# Reading a nanobody interface with a DUF6624 protein

The target is a DUF6624 domain-containing protein from Gammaproteobacteria.

Target sequence: MHQRNASRLKEIIRAHCWPGISLVGEEASKAAWLVAQHSVSEAGFMAECVHLLEEAVAKDDAEGWHLAFLQDRVRTLAGEPQYYGTQFDVDENGWPTPFPIKDPASVNERRAQLGLDSLEERLGQMTEQERKRRANSQHAS

Starting nanobody, numbered sequentially along the chain: QVQLQESGGGLVQAGGSLRLSCAASGNFFIYFDTGWYRQAPGKEREFVAAISSDGITGYADSVKGRFTISRDNAKNTVYLQMNSLKPEDTAVYYCASNMGRYWGQGTQVTVSS

Computed backbone of the complex, before any changes:
Amino acid sequence: MHQRNASRLKEIIRAHCWPGISLVGEEASKAAWLVAQHSVSEAGFMAECVHLLEEAVAKDDAEGWHLAFLQDRVRTLAGEPQYYGTQFDVDENGWPTPFPIKDPASVNERRAQLGLDSLEERLGQMTEQERKRRANSQHAS
Amino acid sequence: QVQLQESGGGLVQAGGSLRLSCAASGNFFIYFDTGWYRQAPGKEREFVAAISSDGITGYADSVKGRFTISRDNAKNTVYLQMNSLKPEDTAVYYCASNMGRYWGQGTQVTVSS
Repeated sequence: MHQRNASRLKEIIRAHCWPGISLVGEEASKAAWLVAQHSVSEAGFMAECVHLLEEAVAKDDAEGWHLAFLQDRVRTLAGEPQYYGTQFDVDENGWPTPFPIKDPASVNERRAQLGLDSLEERLGQMTEQERKRRANSQHAS
Repeated sequence: QVQLQESGGGLVQAGGSLRLSCAASGNFFIYFDTGWYRQAPGKEREFVAAISSDGITGYADSVKGRFTISRDNAKNTVYLQMNSLKPEDTAVYYCASNMGRYWGQGTQVTVSS
């Protein structure tokens, strides 16, 4: 079994393949995805990663949610509405708020295609975690 | 609003170690991926390491095996343990969160031979 280091991502992309689970193993594939996610100043590179990751996901050789996150990041950094609602900021009161979503009425159908739970479930989880954090804050009076 | 503050930089001899901290305001940090970046004089800022909200890590090839990123969600802090430091690691180190929307001001790391 051959395992590729996530830090070699550009070499693998130059060979026109995603470092999928079959090539590098699950742990290394997750690391490669995270490196791509943080290549925020290299829009062309990230877009190429999205393309290759689409192919790997279609072959069940990468996680669908990795594609959702990376694609949404590329779109959000470009100032465009995201497809899957995976990228969030905080509002002025500190609550999680998704960046704009393309065709939001159908977002959960798109999310399900990549194996994500519903947007409402995800937002509910984030909101509940923040509510618990505030309730435990010792600075509240 | 998320505010980030790096600390732990300094002067160290080659082969030495430093631990950097990125302390965040308490409002949203646990949901964001956090990355470390560095910029040496006359060079572009480069990726060093990242950690996702659920603990997945990734490293630049130049630091893999020497640097370890970790997080402590109770303290809203991300750490970069830097071992086996080389003069080439000399740079200002920045932490950034949420796709580079939030950046710290940087901490200087200088590695002398």

All structures and outcomes here come from computed predictions of the interface, and none is measured.

## CDR1 and CDR3 around the target's strands

The first design changes tyrosine 31 to phenylalanine, phenylalanine 32 to tyrosine and arginine 101 to glutamine. It underperforms the starting nanobody in silico. Without its hydroxyl, residue 31 loses a hydrogen bond to the backbone of target Glu130 and packs only against Gln129. Tyr32 gives up packing on target Asp89, and Gln101 offers that aspartate a hydrogen bond where arginine made a salt bridge.

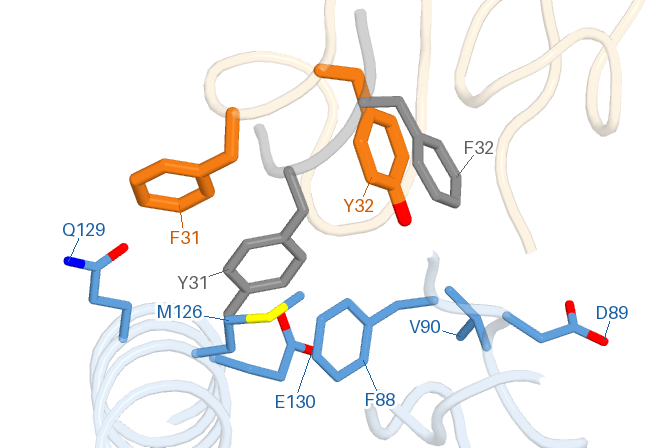
Tyrosine 31 to phenylalanine and phenylalanine 32 to tyrosine, with old side chains gray, new ones orange and target residues, including Asp89, Gln129 and Glu130, blue. Dashes in these pictures mark polar contacts in a single prediction; the discussion ignores those that don't recur across predictions.

Making only phenylalanine 32 to tyrosine and arginine 101 to glutamine also underperforms in silico, so this pair is unfavorable even with Tyr31 intact. Tyr32 merely grazes target Phe88, Asp89 and Val90, and the salt bridge to Asp89 again becomes a hydrogen bond. In this pose, the pair seems to loosen the hold on the target's strand.

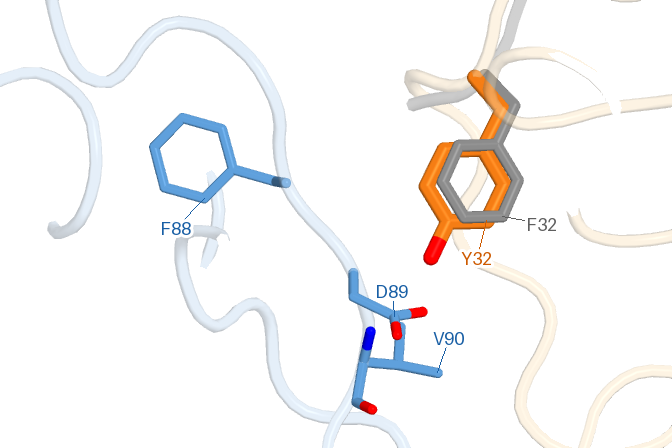
Phenylalanine 32 to tyrosine beside target Phe88, Asp89 and Val90.

Pairing phenylalanine 32 to tyrosine with asparagine 98 to glycine underperforms in silico too, leaving the start as the working design. The pose shifts, and Tyr32 packs against target Phe88 and hydrogen-bonds to its backbone. However, Asn98's hydrogen bonds to target Phe88 and Asp89 disappear, and the glycine finds no lasting contact here.

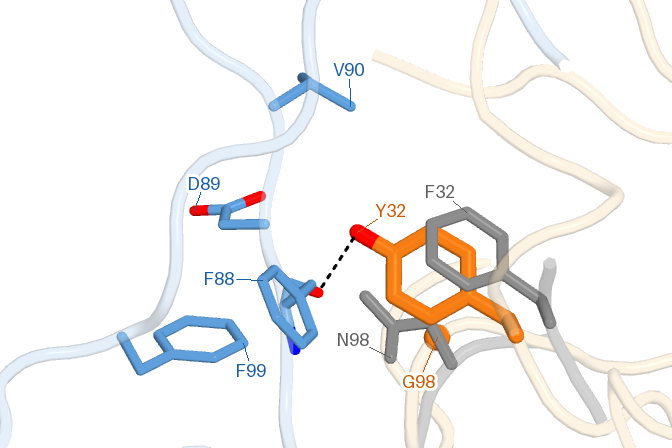
Phenylalanine 32 to tyrosine and asparagine 98 to glycine, with target Phe88, Asp89, Val90 and Phe99.

Changing glycine 26 to glutamine and glycine 100 to histidine outperforms the start in silico and gives a new working design. His100 rests against target Val40, where glycine had no stable partner. Gln26 only brushes the surface, and the old backbone hydrogen bond to target Arg133 is gone, but the pose shifts and binder Phe28 gains target Trp95. The added packing may explain the gain, though neither substitution can be credited alone.

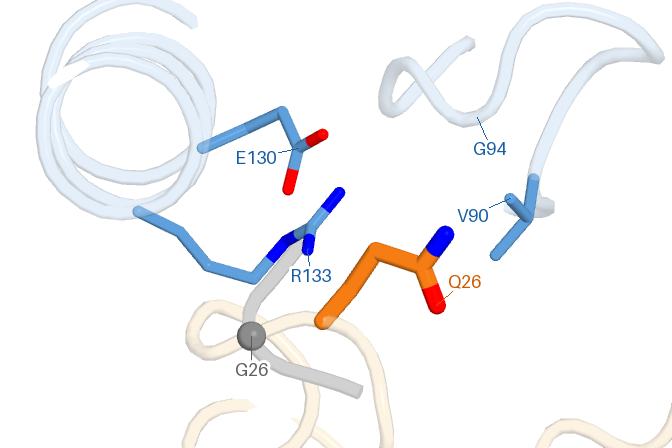
Glycine 26 to glutamine near target Val90, Gly94, Glu130 and Arg133, with the old binder laid onto the new pose.

Next come asparagine 27 to glycine, phenylalanine 32 to tyrosine and arginine 101 to glutamine. Together they outperform the working design in silico, and all are carried forward. The pose moves again. Residue 32, previously against target Phe88 and Met126, now packs among Phe69, Arg122 and Met126 and hydrogen-bonds to Arg122 and the Thr86 backbone, a setting suited to a ring with a polar tip. Gly27 makes a backbone hydrogen bond to target Glu130, while residue 101 trades its salt bridge for packing on target Leu77.

The same substitutions at 32 and 101 underperform in the starting nanobody, so their value appears to depend on the surrounding loops. Perhaps a flexible Gly27 helps the tyrosine settle in.

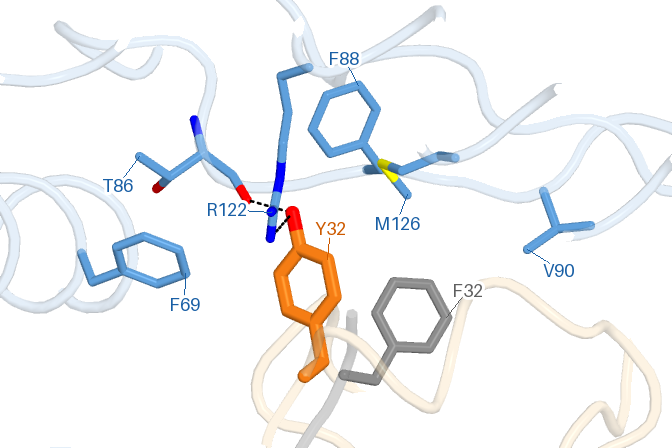
Phenylalanine 32 to tyrosine among target Phe69, Thr86, Phe88, Arg122 and Met126.

## The middle of CDR1 and its neighbors

On its own, aspartate 33 to valine underperforms heavily in silico. In the working design, Asp33 lies against target Trp33 and Leu34, which might seem to invite a hydrophobic residue. Yet the valine design cannot be placed reliably on the target, so there are no new contacts to explain the loss.

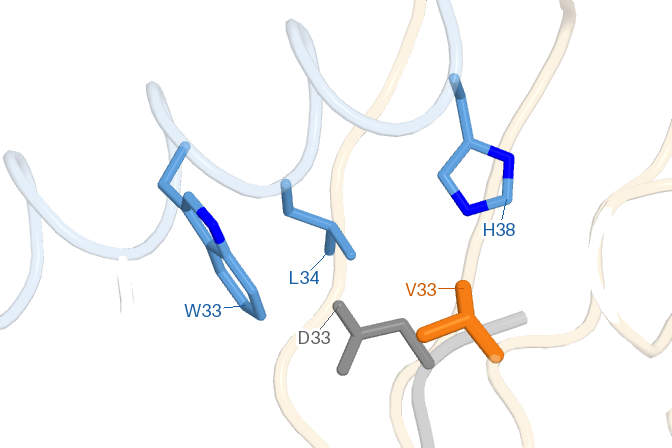
Aspartate 33 to valine beside target Trp33, Leu34 and His38.

Reverting glycine 27 to asparagine, tyrosine 32 to phenylalanine and histidine 100 to glycine underperforms by a wide margin in silico. Phe32 returns to target Phe88 and Met126, lacking the hydrogen bonds tyrosine made to Thr86 and Arg122. Residue 27 loses its bond to target Glu130. His100, which in the working design packs on target Phe99 and bonds to Arg73 through its backbone, gives way to a glycine that holds neither. Any of these losses could contribute.

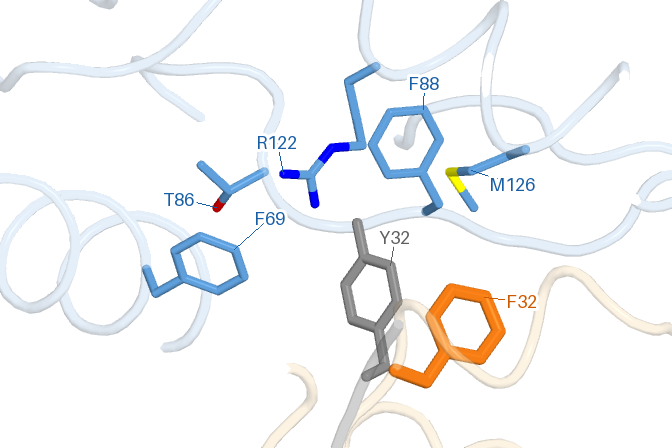
Tyrosine 32 to phenylalanine, with target Phe69, Thr86, Phe88, Arg122 and Met126.

Another design takes glutamine 26 to tyrosine, phenylalanine 28 to lysine and glutamine 101 to isoleucine, and it greatly underperforms in silico. Phe28 normally nestles among target Val90, Trp95, Pro96, Met126 and Glu130. Lysine makes no persistent contact, plausibly because this mostly nonpolar patch suits a ring better than a flexible, charged chain. Tyr26 keeps target Val90, and Ile101 moves from target Leu77 to Val40, so both remain engaged.

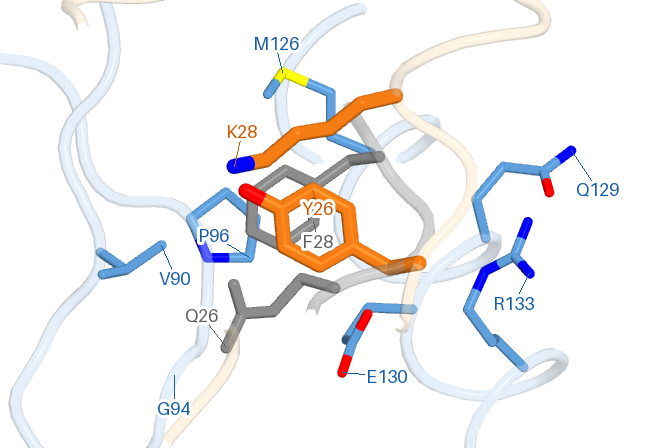
Phenylalanine 28 to lysine and glutamine 26 to tyrosine near target Val90, Pro96, Met126 and Arg133.

With phenylalanine 28 to leucine and isoleucine 30 to glutamine, the nanobody again strongly underperforms in silico. Gln30 touches target Gln129 just as isoleucine does, but Leu28 reaches only Pro96 of the target patch. Binder Tyr32 also loses target Phe69 and Thr86. This suggests that hydrophobicity at 28 is insufficient without the breadth of a ring, although the substitution at 30 may share the blame.

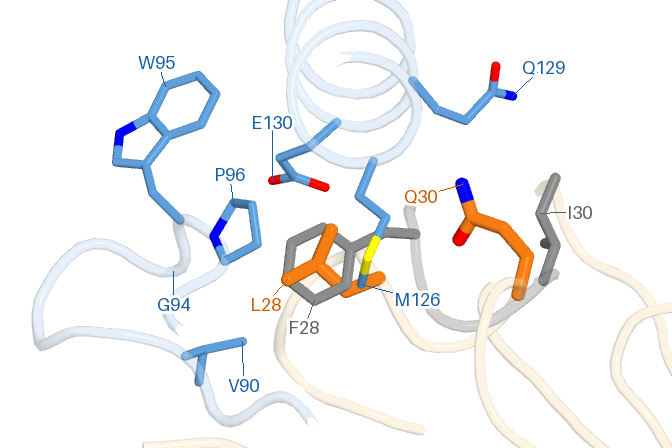
Phenylalanine 28 to leucine and isoleucine 30 to glutamine, with target Val90, Trp95, Pro96 and Gln129.

## CDR2 and the target's N-terminal region

Combining aspartate 33 to lysine, isoleucine 51 to methionine and tyrosine 59 to serine underperforms severely in silico. No dependable pose emerges, so only the old contacts offer clues. Ile51 hardly reaches target Leu34, whereas Tyr59 packs against target Gln3 and pairs its backbone with those of Arg4 and Ala6. Removing that ring, or reversing the charge at 33, could each be disruptive.

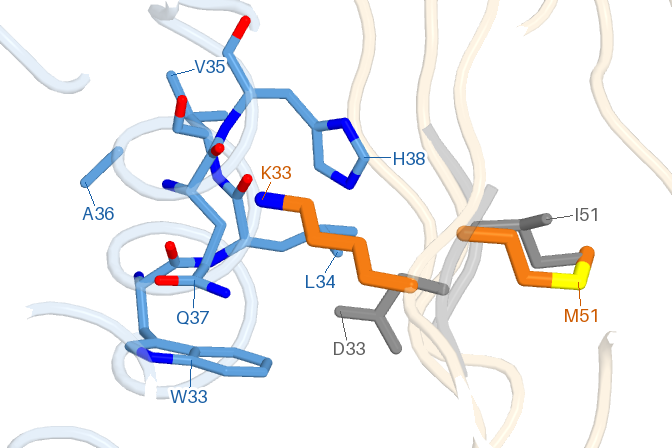
Aspartate 33 to lysine and isoleucine 51 to methionine near target Trp33, Leu34 and His38, with the variant laid onto the earlier pose.

The single substitution aspartate 54 to valine underperforms in silico. A salt bridge to target Lys30 is exchanged for packing on Trp65, and as the pose shifts, binder Tyr32 leaves target Phe69. The charge pair probably helps position the nanobody in a way the new nonpolar contact does not.

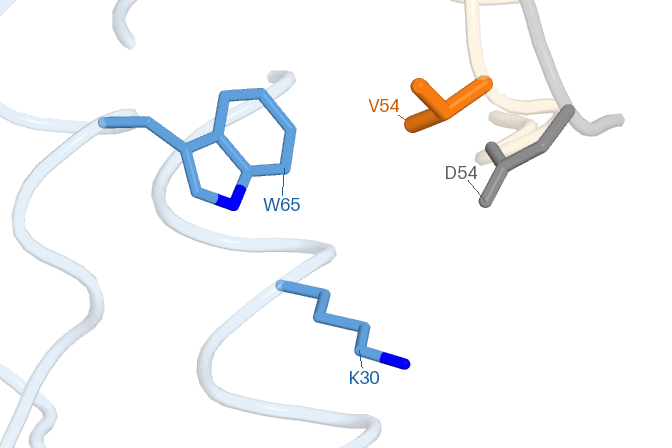
Aspartate 54 to valine, with target Lys30 and Trp65.

## Where CDR1 and CDR3 meet the target

Changing phenylalanine 28 to glycine, isoleucine 51 to methionine and asparagine 98 to histidine yields a design that markedly underperforms in silico. Gly28 makes a backbone hydrogen bond to target Glu130, but all the ring's packing is gone. Met51 stays as marginal as isoleucine. In the shifted pose, His98 only skims target Phe88 and Asp89, where asparagine engaged Arg73 and Gln87. Both loops thus lose contacts, a likely reason for so large a drop.

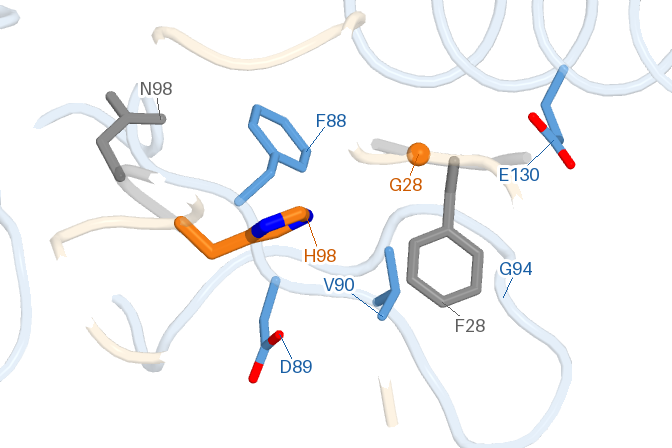
Phenylalanine 28 to glycine and asparagine 98 to histidine near target Phe88, Asp89, Val90 and Glu130, with the old binder laid onto the new pose.

Tyrosine 32 to tryptophan, together with serine 97 to aspartate, underperforms by a long way in silico. The pose changes, and Trp32 lies along target Phe88, Asp89 and Val90 instead of occupying the site by Phe69 and Thr86. The indole may be too bulky for that site, and it has no hydroxyl. Ser97 scarcely meets target Arg73, and Asp97 forms no steady salt bridge despite its complementary charge.

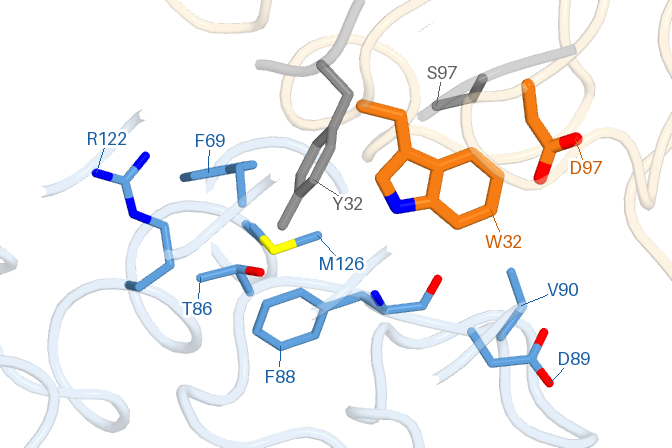
Tyrosine 32 to tryptophan and serine 97 to aspartate, with target Phe69, Thr86, Phe88, Asp89 and Val90.

A design carrying glycine 27 to asparagine, phenylalanine 28 to isoleucine and tyrosine 32 to methionine also heavily underperforms in silico. Asn27 still hydrogen-bonds to target Glu130, but in the altered pose Ile28 packs only on target Val90 and Met32 only on target Asp89. Neither replacement appears able to fill the space its aromatic predecessor occupies.

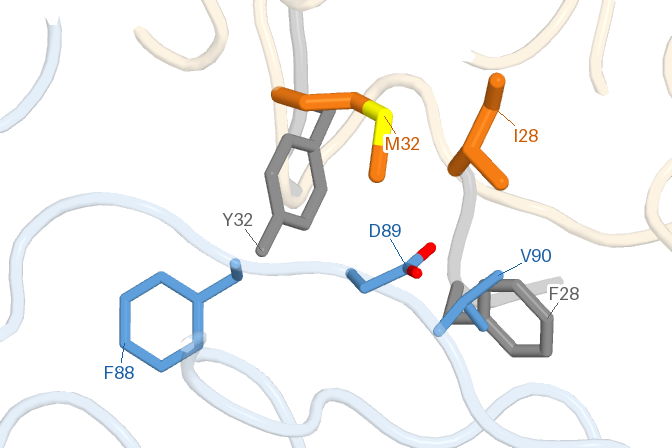
Phenylalanine 28 to isoleucine and tyrosine 32 to methionine beside target Phe88, Asp89 and Val90, with the old binder laid onto the new pose.

Asparagine 98 to glycine, this time alone, outperforms the working design in silico and is kept. Asparagine packs on target Arg73 and bonds to Gln87 through its backbone; glycine makes backbone hydrogen bonds to both. Binder Asp33 also gains a hydrogen bond to target His38. Dropping the side chain probably lets the main chain fit more closely. The earlier design with Gly98 has different loop residues and leaves the glycine unengaged, so the benefit seems to depend on context.

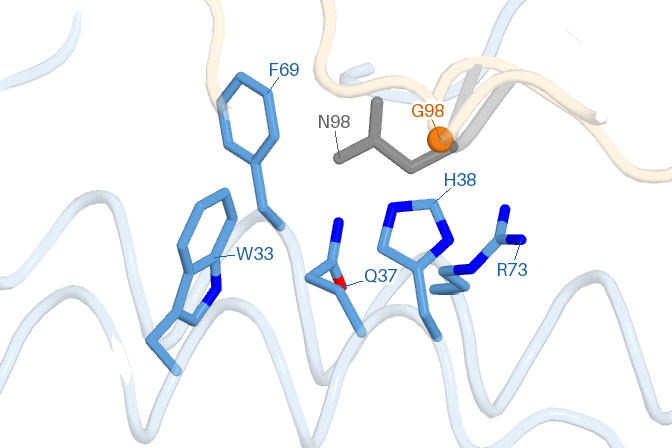
Asparagine 98 to glycine, with target Gln37, His38, Phe69 and Arg73.

## The helix-facing surface and the rim

Substituting alanine 50 to phenylalanine greatly underperforms the new working design in silico. The alanine's methyl group sits against target Leu34 and His38, and with phenylalanine the complex has no trustworthy arrangement. The simplest inference is that the ring has no room there.

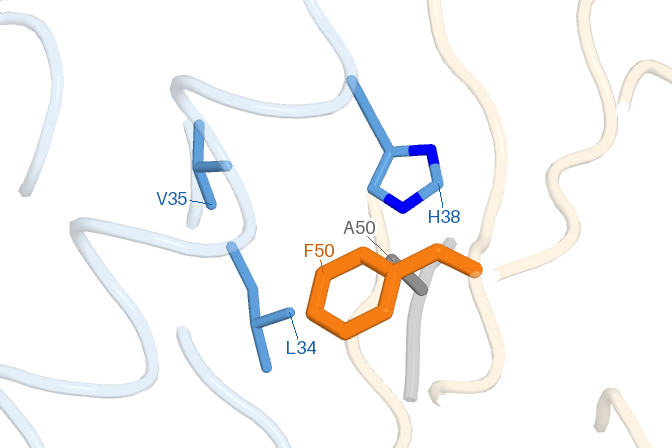
Alanine 50 to phenylalanine beside target Leu34, Val35 and His38.

Glutamine 26 to alanine, isoleucine 30 to leucine and aspartate 54 to glutamate together underperform by a large margin in silico. Ala26 gives up glutamine's packing on target Val90, Gly94 and Glu130, and Leu30 loses target Gln129. Glu54 keeps the negative charge but not the salt bridge to target Lys30, and only grazes Trp65. Length and branching appear to matter even in conservative substitutions, though their separate costs are unknown.

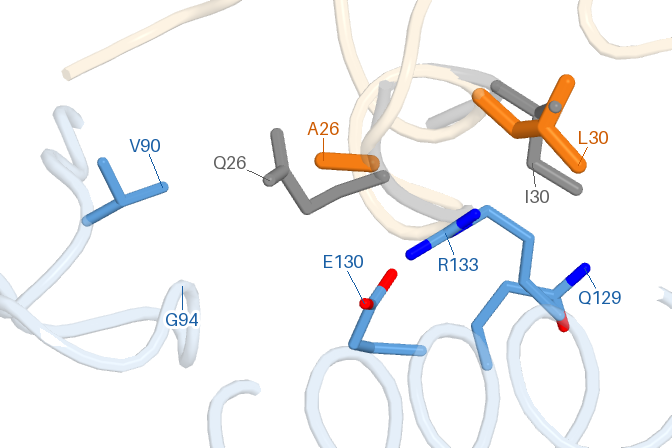
Glutamine 26 to alanine and isoleucine 30 to leucine near target Val90, Gly94, Gln129 and Glu130.

## The whole interface

The best design combines glycine 26 to glutamine, asparagine 27 to glycine, phenylalanine 32 to tyrosine, asparagine 98 to glycine, glycine 100 to histidine and arginine 101 to glutamine. It far outperforms the start in silico, with a confidently predicted interface.

Its sequence is: QVQLQESGGGLVQAGGSLRLSCAASQGFFIYYDTGWYRQAPGKEREFVAAISSDGITGYADSVKGRFTISRDNAKNTVYLQMNSLKPEDTAVYYCASGMHQYWGQGTQVTVSS

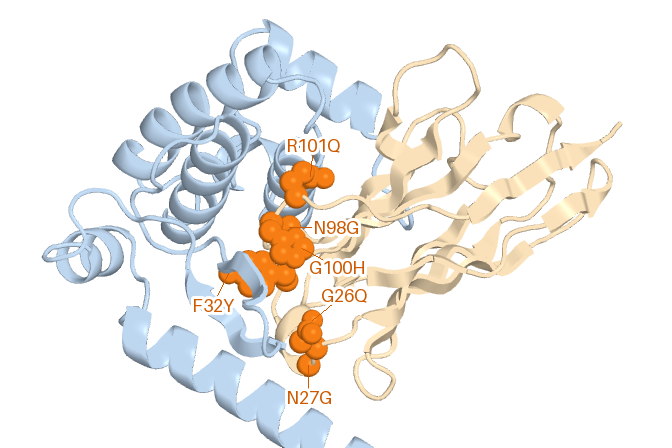
The whole final complex, with the target pale blue, the binder pale orange and side chains that differ from the start as orange spheres.

The predictions favor two aromatic anchors in CDR1: Phe28 across the target's Val90, Trp95, Pro96 and Met126, and Tyr32 against target Phe69 with a hydrogen bond to the Thr86 backbone. The tyrosine reaches that site in the company of Gln26, Gly27, His100 and Gln101, so these are best treated as a set. In CDR3, the favored residue at 98 is glycine, with the backbone of residues 98 to 100 bonding to target Arg73, Gln87 and Phe88.

Elsewhere, they favor a small Ala50 and a polar Asp33 against target Leu34 and His38, and a short, acidic Asp54 facing target Lys30. Binder Tyr59 stays along the target's N-terminus, while binder Tyr37 and Tyr102, neither of them varied, hydrogen-bond to target His38 and Asp89 respectively.

The predictions argue against bulk at 50 and valine at 33 or 54. Less directly, because those substitutions come in groups, they also argue against a nonaromatic residue at 28 and against replacing Tyr32 once it is seated.